# Shaping an antibody interface with a plasmid stabilization protein

The target is a bacterial plasmid stabilization system family protein: MDFVVAPEARQDLIEIHNYISNDNPDAGARIIDDIFVAFAKLARRPNMGHLRHDLTTRNVRFWPVHSYLIIYDPNVVPIGIARVLSAYRDITKLME

The starting binder is an antibody Fv: VH: QVQLQESGPGLVKPSETLSLTCTVSGFSINEAKWHWVRQAPGKGLEWLGVIIKSEVAFYNTPFTSRLTISVDTSKNQFSLKLSSVTAADTAVYYCARSTYTLSFHWGQGTLVTVSS VL: EIVLTQSPDFQSVTPKEKVTITCRASQSINIGLHWYQQKPDQSPKLLIKHKPTSLSGIPSRFSGSGSGTDFTLTINSLEAEDAATYYCQQYLIMITTFGQGTKLEIK

Structure prediction before any mutation:
Amino acid sequence: MDFVVAPEARQDLIEIHNYISNDNPDAGARIIDDIFVAFAKLARRPNMGHLRHDLTTRNVRFWPVHSYLIIYDPNVVPIGIARVLSAYRDITKLME
Amino acid sequence: QVQLQESGPGLVKPSETLSLTCTVSGFSINEAKWHWVRQAPGKGLEWLGVIIKSEVAFYNTPFTSRLTISVDTSKNQFSLKLSSVTAADTAVYYCARSTYTLSFHWGQGTLVTVSS
Amino acid sequence: EIVLTQSPDFQSVTPKEKVTITCRASQSINIGLHWYQQKPDQSPKLLIKHKPTSLSGIPSRFSGSGSGTDFTLTINSLEAEDAATYYCQQYLIMITTFGQGTKLEIK
Repeated sequence: MDFVVAPEARQDLIEIHNYISNDNPDAGARIIDDIFVAFAKLARRPNMGHLRHDLTTRNVRFWPVHSYLIIYDPNVVPIGIARVLSAYRDITKLME
Repeated sequence: QVQLQESGPGLVKPSETLSLTCTVSGFSINEAKWHWVRQAPGKGLEWLGVIIKSEVAFYNTPFTSRLTISVDTSKNQFSLKLSSVTAADTAVYYCARSTYTLSFHWGQGTLVTVSS
Repeated sequence: EIVLTQSPDFQSVTPKEKVTITCRASQSINIGLHWYQQKPDQSPKLLIKHKPTSLSGIPSRFSGSGSGTDFTLTINSLEAEDAATYYCQQYLIMITTFGQGTKLEIK
């Protein structure tokens, strides 16, 4: 139970893992574990994340984990993980 | 040195719940990832699931409706419950500890037979 | 979900030969793939990590290579004690799967 990771989010996670693991493989895997724990928590409480109308007009919510933002659709069952992006990137641009 | 030991009934009747416990010594169960893997006689390894941070479990897709992995922190143990078993669930069951990159350190395994 | 398909399923081999076992992933694996050896009535034993590292107690005749979807375990000069079943294991972010196994028997 009870989230679905979209192809784009799966690719985002691979890139995050590979980027961090270049320097420290255990750190890369640990960050990914924390993100997946957050996915599970969001699946139990879909409205726990925040609307960010300053970043997008899409009906998605945001949840921070370390320097990353989980972007997900709370309105489907199971919830849909749309993207996982670095908070240092231009999120508005990357959403479209 | 980390040691893992599986325990539980060796025989379970069809339709009942298979229940196993893995006792961990030499390492805190609150740290690392803790897995169950099984191997049917003459068959390959089948990953069942993992529990992390003594809190969140992730299961292999075929088992999501029947499998529960849990932790008893006070006993430094983690457990497997597999409901509604059939003969197809007969296997050697291994508990394992993994690093974050999922290299496994295995228990000795315990055979569970599902038979009337 | 990633499916790992090993080749061959079974091979009868002669000592001192070079033996190659392959593992193909249904999707690109950019994170890691491990190899395990399992002898009869024993637990699996970690043989090769995804970045080959010297593992204590593992003979140097074993080596791993590959990337993306195609991975190879090589035994450069097979010994009789290497008769066993070999499994590849991928991890892709939390979730892991094993290949179906490759059994090596000594002629």

The site is mostly helical, with hydrophobic residues such as L13, I14, I32, F36 and V37, polar H17 and N18, and charged D33, D34 and K41. Target residues carry no prefix, while H: and L: mark the binder's heavy and light chains, each numbered sequentially. Every structure and binding effect described here is computed, not measured. Each trial is compared with the working design, the best one so far.

## The light chain along target residues 10 to 22

Trial 1 tests L:N30D + L:L92I + L:I93Y, which is predicted to roughly match the starting design. In CDR-L3, L:L92 rests against R10 and I14, whereas isoleucine makes no lasting contact. Tyrosine at L:93 keeps L13 and F36 but gives up I14 and I32, and L:30 in CDR-L1 only grazes the target either way. The contacts do not explain why these losses are tolerated, and the starting design stays.

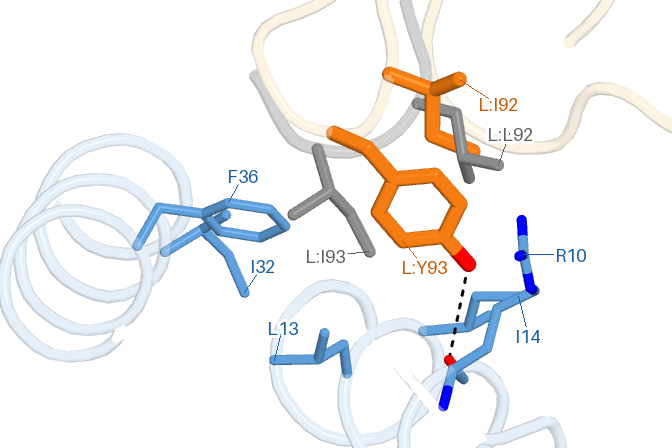
L:I93Y and L:L92I beside R10, L13, I14, I32 and F36, with old side chains gray, new ones orange and target residues blue. In every panel, a dashed line is a polar contact in that particular model; some don't hold up in repeat predictions, and the text doesn't count them.

In trial 2, L:I31E appears inconsequential for predicted binding. The CDR-L1 isoleucine lies against H17, while glutamate finds no steady partner, suggesting that this particular contact contributes little. The substitution is not kept.

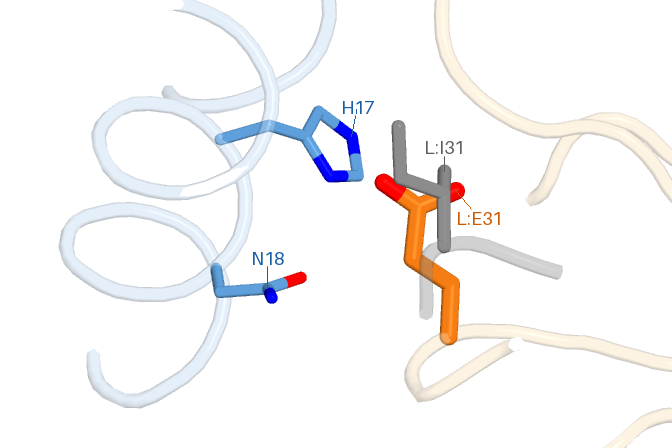
L:I31E near H17 and N18.

Trial 3 makes L:G32H, and computed affinity increases greatly. Glycine offers the target nothing at this CDR-L1 position, but histidine sits against H17 and hydrogen-bonds to N18. Nearby, L:N30 settles onto N18 and L:I93 gains a backbone hydrogen bond to H17, although H:V56 leaves V37. A ring that both fills space and forms hydrogen bonds probably suits this polar patch. This variant becomes the working design.

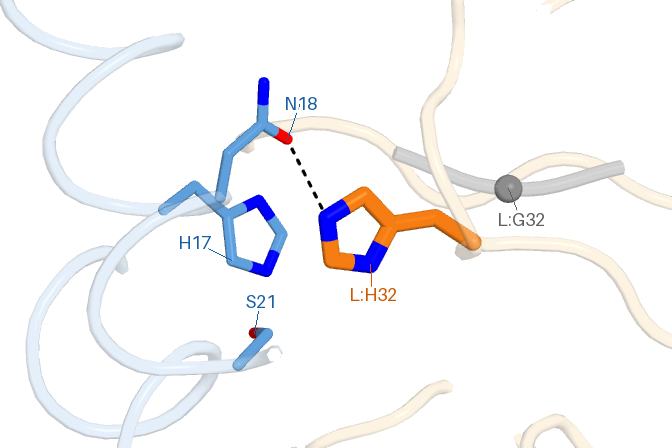
L:G32H with H17, N18 and S21.

With L:K51Y + L:I93T in trial 4, the modelled interaction is greatly weakened. Beforehand, L:K51 in CDR-L2 hydrogen-bonds to the backbone of N22, and L:I93 covers L13, I14, I32 and F36. The variant cannot be placed reliably, so its contacts are unknown. Threonine may be too small and polar for that hydrophobic surface, but either substitution could be responsible.

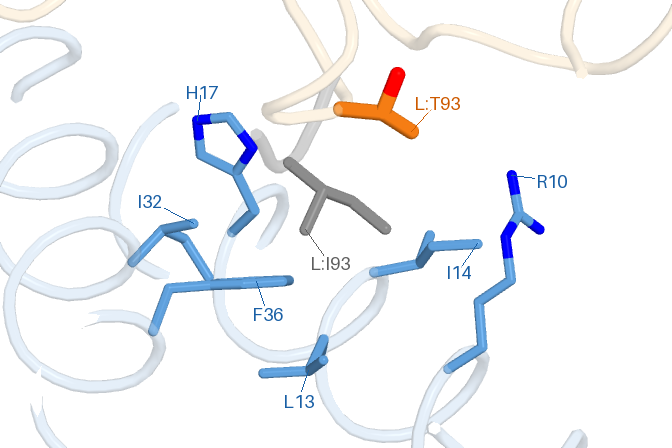
L:I93T laid onto the earlier design's pose, with L13, I14, H17, I32 and F36.

## CDR-H2 and the two CDR3 loops

Trial 5, H:S54D, is about level with the working design in predicted binding. Serine at this CDR-H2 position has no stable contact, while aspartate forms a salt bridge with K41, and L:Y91 also meets H17. The cost of drawing water away from the charges may offset their attraction. The working design is unchanged.

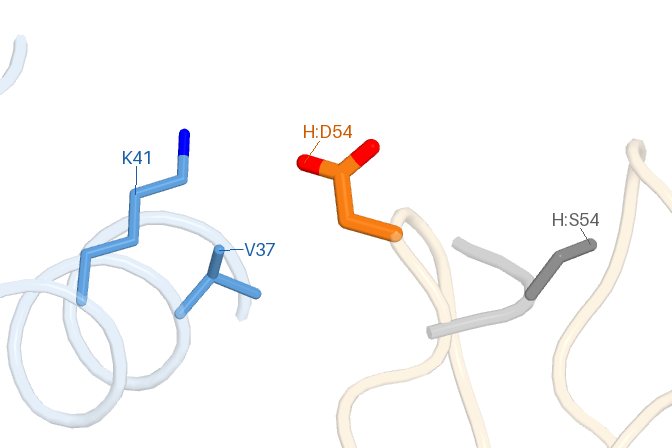
H:S54D with V37 and K41, the old binder laid onto the new pose.

In trial 6, H:E55I + H:Y100D + L:I93Y appears highly detrimental to predicted binding. In CDR-H2, H:55 trades a salt bridge with R44 for contact with F3 and F36, and H:100 in CDR-H3 moves from R30 to A29. L:93 leaves its hydrophobic partners and its bond to H17 to lie against N18. The whole binder sits differently, so no single substitution can be blamed, particularly as L:I93Y is tolerated in the setting of trial 1.

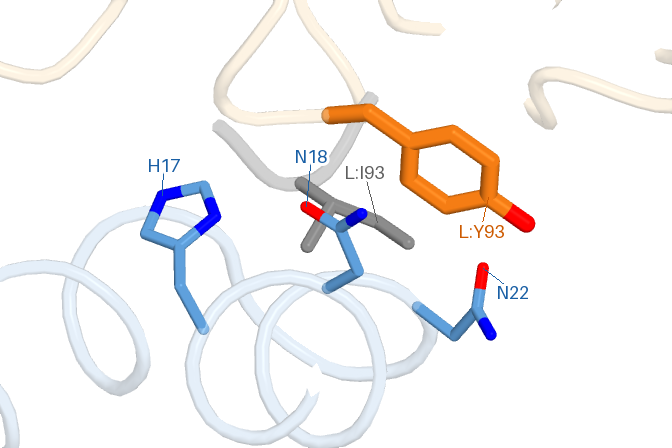
L:I93Y with H17, N18 and N22, the old binder laid onto the new pose.

Trial 7 combines H:S54D + L:I93L + L:M94N, and predicted affinity increases. The aspartate again pairs with K41. Leucine at L:93 lies against L13, I14 and H17, releasing I32 and F36 but keeping the backbone bond. Where L:M94 simply leans on D33 and F36, asparagine fits against A29 and I32 and hydrogen-bonds to D33 and the A29 backbone. Since H:S54D alone changes little, the CDR-L3 pair probably matters. All three substitutions are carried forward.

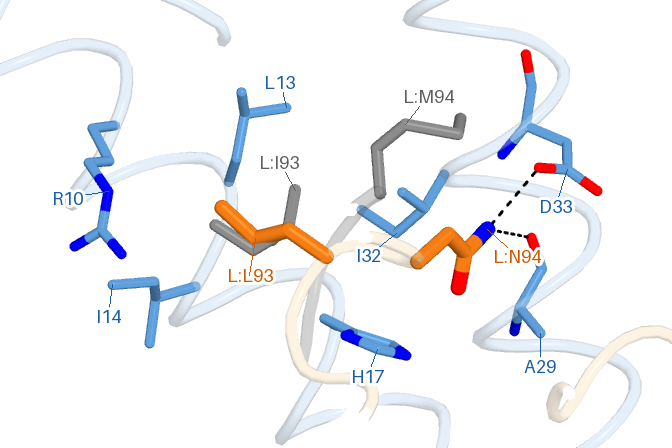
L:I93L and L:M94N among L13, I14, H17, A29, I32 and D33.

With H:K53R + L:L93M in trial 8, the computed interaction is weakened. Arginine in CDR-H2 reproduces lysine's salt bridge with D34 and its contact with V37. Methionine keeps L13, I14 and the backbone bond, but no longer rests against H17. Elsewhere, H:E55 pairs with R44, while H:I52 loses V37, H:D54 loses K41 and H:F58 loses F3. Even conservative substitutions can apparently unsettle their neighbours.

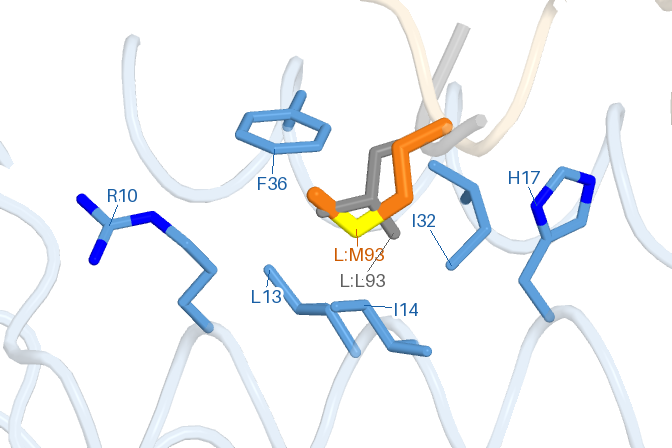
L:L93M with R10, L13, I14, H17, I32 and F36.

In trial 9, H:A32G + L:T96W appears detrimental to modelled binding. Neither position, in CDR-H1 and CDR-L3 respectively, holds a target contact before or after. Yet CDR-H2 rearranges: H:I52 and H:K53 lose V37 and H:D54 loses K41, as H:E55 and H:V56 pick up contacts. The effect is presumably indirect, through glycine's flexibility or tryptophan's bulk.

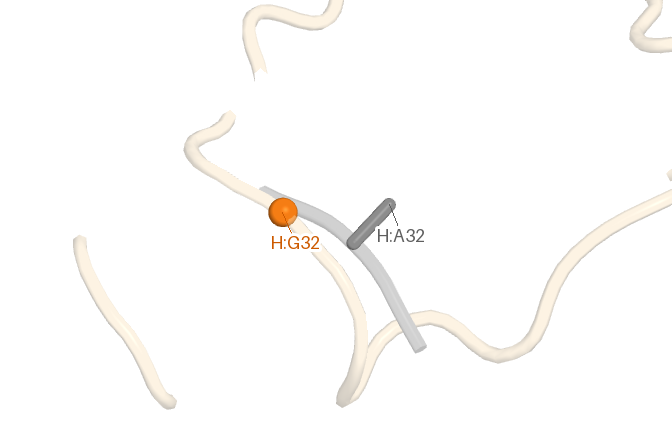
H:A32G, with no target residue close enough to draw.

Trial 10 makes H:Y100A + L:I95F, and expected affinity rises. The CDR-H3 tyrosine rests on R30, whereas alanine only brushes D26, A29 and R30. In CDR-L3, phenylalanine reaches F36 from a position where isoleucine has no steady contact, and L:Y91 gains H17. Pairing the aromatic rings is a plausible source of the gain, though removing the bulky tyrosine may also help. Both substitutions join the working design.

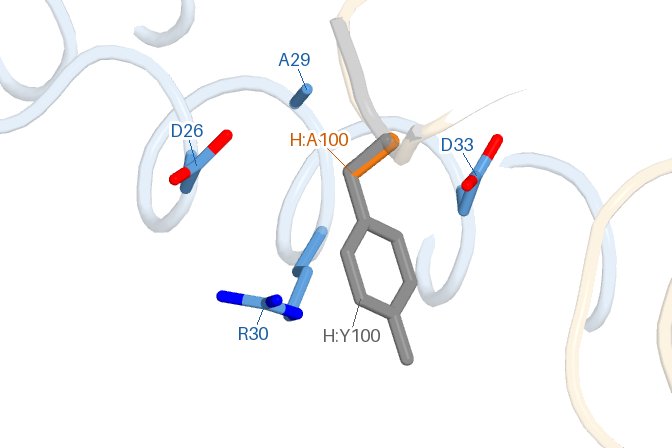
H:Y100A facing D26, A29, R30 and D33.

## Around D33 and the adjoining light-chain contacts

With H:I52D + L:L92S in trial 11, the predicted interaction is weakened. H:I52 in CDR-H2 lies across D33 and V37. Aspartate keeps V37 but brings a negative charge close to D33, where repulsion is likely. Serine at L:92 exchanges contact with I14 for a backbone hydrogen bond to H17, while the bonds from L:H32 to N18 and L:L93 to H17 disappear. New contacts from H:F58 to V37 and A40 apparently do not compensate.

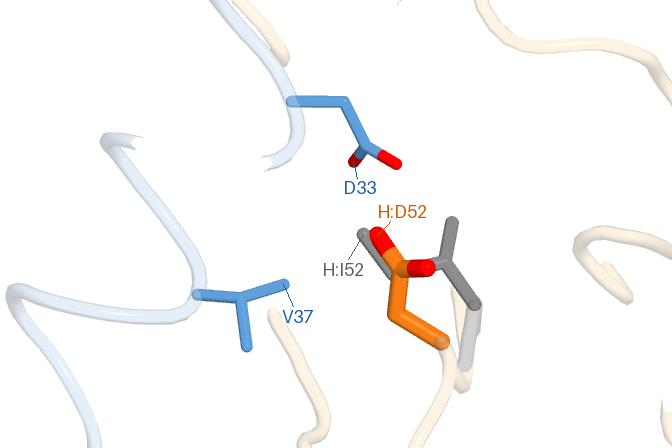
H:I52D beside D33 and V37.

Trial 12, H:K33N + L:N30S, is predicted to underperform the working design. In CDR-H1, lysine's salt bridge with D33 becomes a neutral hydrogen bond, and the shorter serine at L:30 scarcely reaches N18. H:A100 gains contact with D26. Losing the charge pair is a likely cost, although the trial does not separate it from the light-chain change.

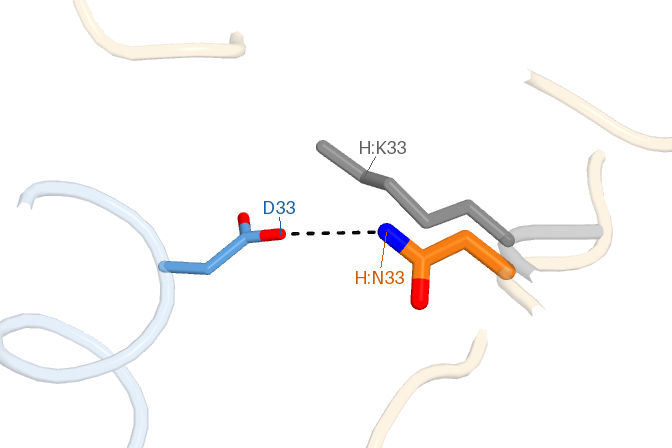
H:K33N opposite D33.

In trial 13, L:N94L appears harmful to computed binding. Leucine is close to asparagine in size, but its side chain cannot hydrogen-bond. It touches F36, abandoning the bonds to D33 and the A29 backbone along with the fit against A29 and I32. A few neighbouring contacts shift too, but this lone substitution suggests that the polar amide is what makes asparagine valuable here.

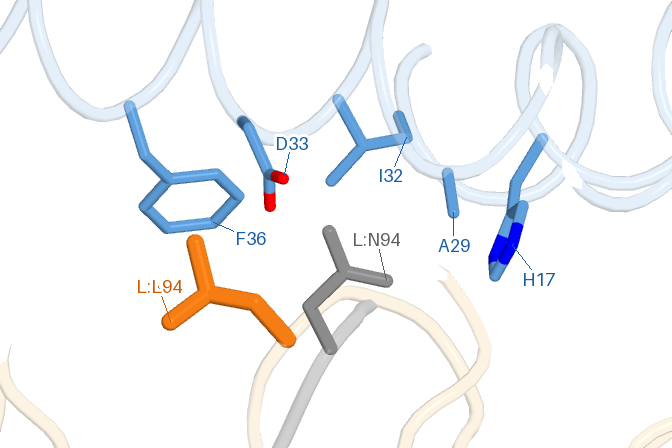
L:N94L with H17, A29, I32, D33 and F36.

## CDR-H3 and the surface around I14 and H17

Trial 14 makes H:A100S + L:L92N, and predicted affinity falls sharply. Serine, like alanine, only skims the target, now including D33. Asparagine at L:92 loses most of leucine's contact with I14. L:L93 gains I32 and F36 but loses its backbone bond to H17, while H:F58 leaves F3 and L:I31 leaves S21. Both trials with a polar residue at L:92 lose that backbone bond, so a hydrophobic side chain may help seat the loop, though neither isolates the effect.

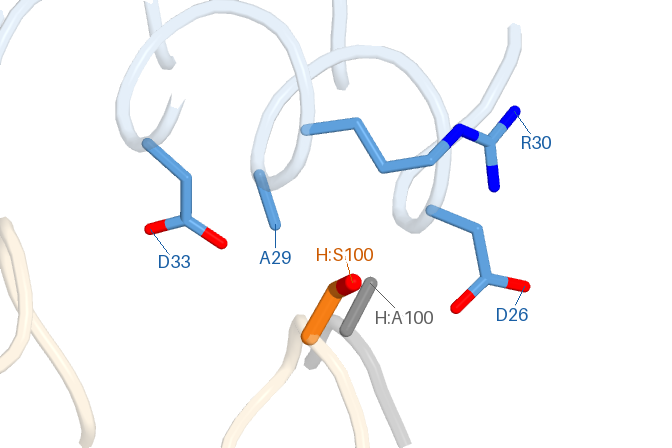
H:A100S near D26, A29, R30 and D33.

With L:L93E in trial 15, the modelled interaction is severely weakened. Leucine nestles among R10, L13, I14 and H17, whereas the glutamate variant yields no trustworthy arrangement on the target. Burying a charge against L13 and I14 is probably too costly, even with R10 nearby.

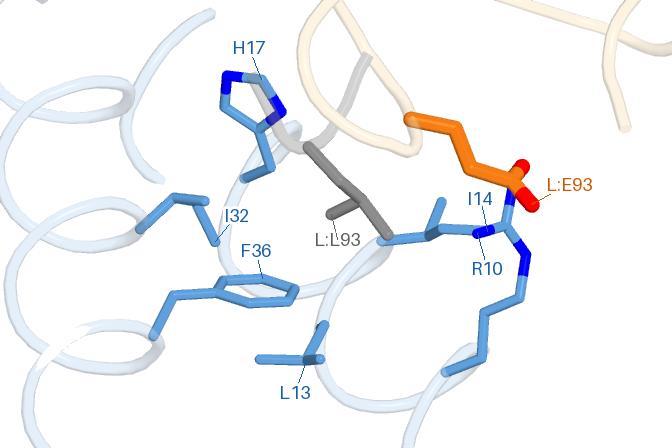
L:L93E laid onto the earlier design's pose, with R10, L13, I14 and H17.

Trial 16, H:A100Y + L:N30S + L:H32F, falls short of the working design in predicted binding. Tyrosine returns to R30, and serine at L:30 hydrogen-bonds to N18, which asparagine only rests against. Phenylalanine covers H17, N18 and S21 but cannot make histidine's hydrogen bond to N18, and L:I31 loses S21. A ring alone may be insufficient at L:32, although the other substitutions could share the cost.

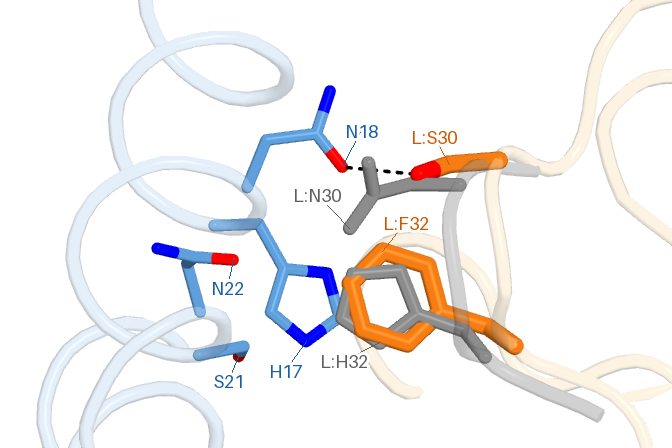
L:H32F and L:N30S with H17, N18, S21 and N22.

## The whole interface

The best design comes from trial 10 and is predicted to bind far better than the start, with a confidently modelled interface. It carries H:S54D + H:Y100A + L:G32H + L:I93L + L:M94N + L:I95F.

Its sequence is: VH: QVQLQESGPGLVKPSETLSLTCTVSGFSINEAKWHWVRQAPGKGLEWLGVIIKDEVAFYNTPFTSRLTISVDTSKNQFSLKLSSVTAADTAVYYCARSTATLSFHWGQGTLVTVSS VL: EIVLTQSPDFQSVTPKEKVTITCRASQSINIHLHWYQQKPDQSPKLLIKHKPTSLSGIPSRFSGSGSGTDFTLTINSLEAEDAATYYCQQYLLNFTTFGQGTKLEIK

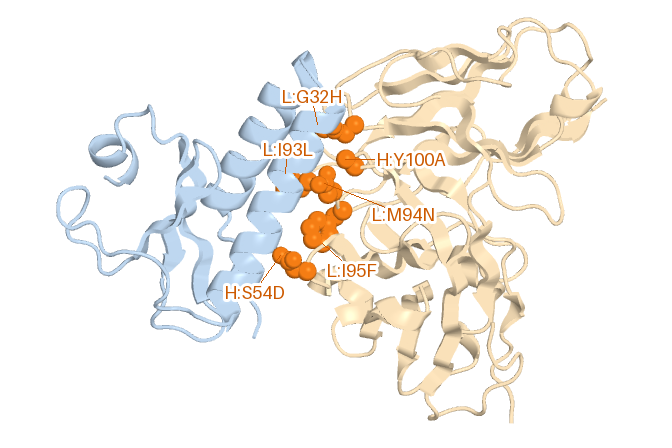
The final complex, with the target pale blue, the binder pale orange and side chains that differ from the start as orange spheres.

The predictions favor a light chain that matches the target's mix of polar and hydrophobic patches. Single substitutions give the clearest support to histidine at L:32 for H17 and N18, a hydrophobic residue such as leucine at L:93 for L13 and I14, and asparagine at L:94 for A29 and D33. Combined substitutions more tentatively support a hydrophobic L:92, phenylalanine at L:95 against F36 together with alanine at H:100, lysine at H:33 opposite D33, and isoleucine at H:52 over V37. H:K53 and H:D54 add salt bridges with D34 and K41, though adding the latter alone makes little difference.

The predictions argue against a negative charge at L:93 or beside D33, polar replacements at L:92, and nonpolar replacements that remove the hydrogen bonds at L:32 or L:94.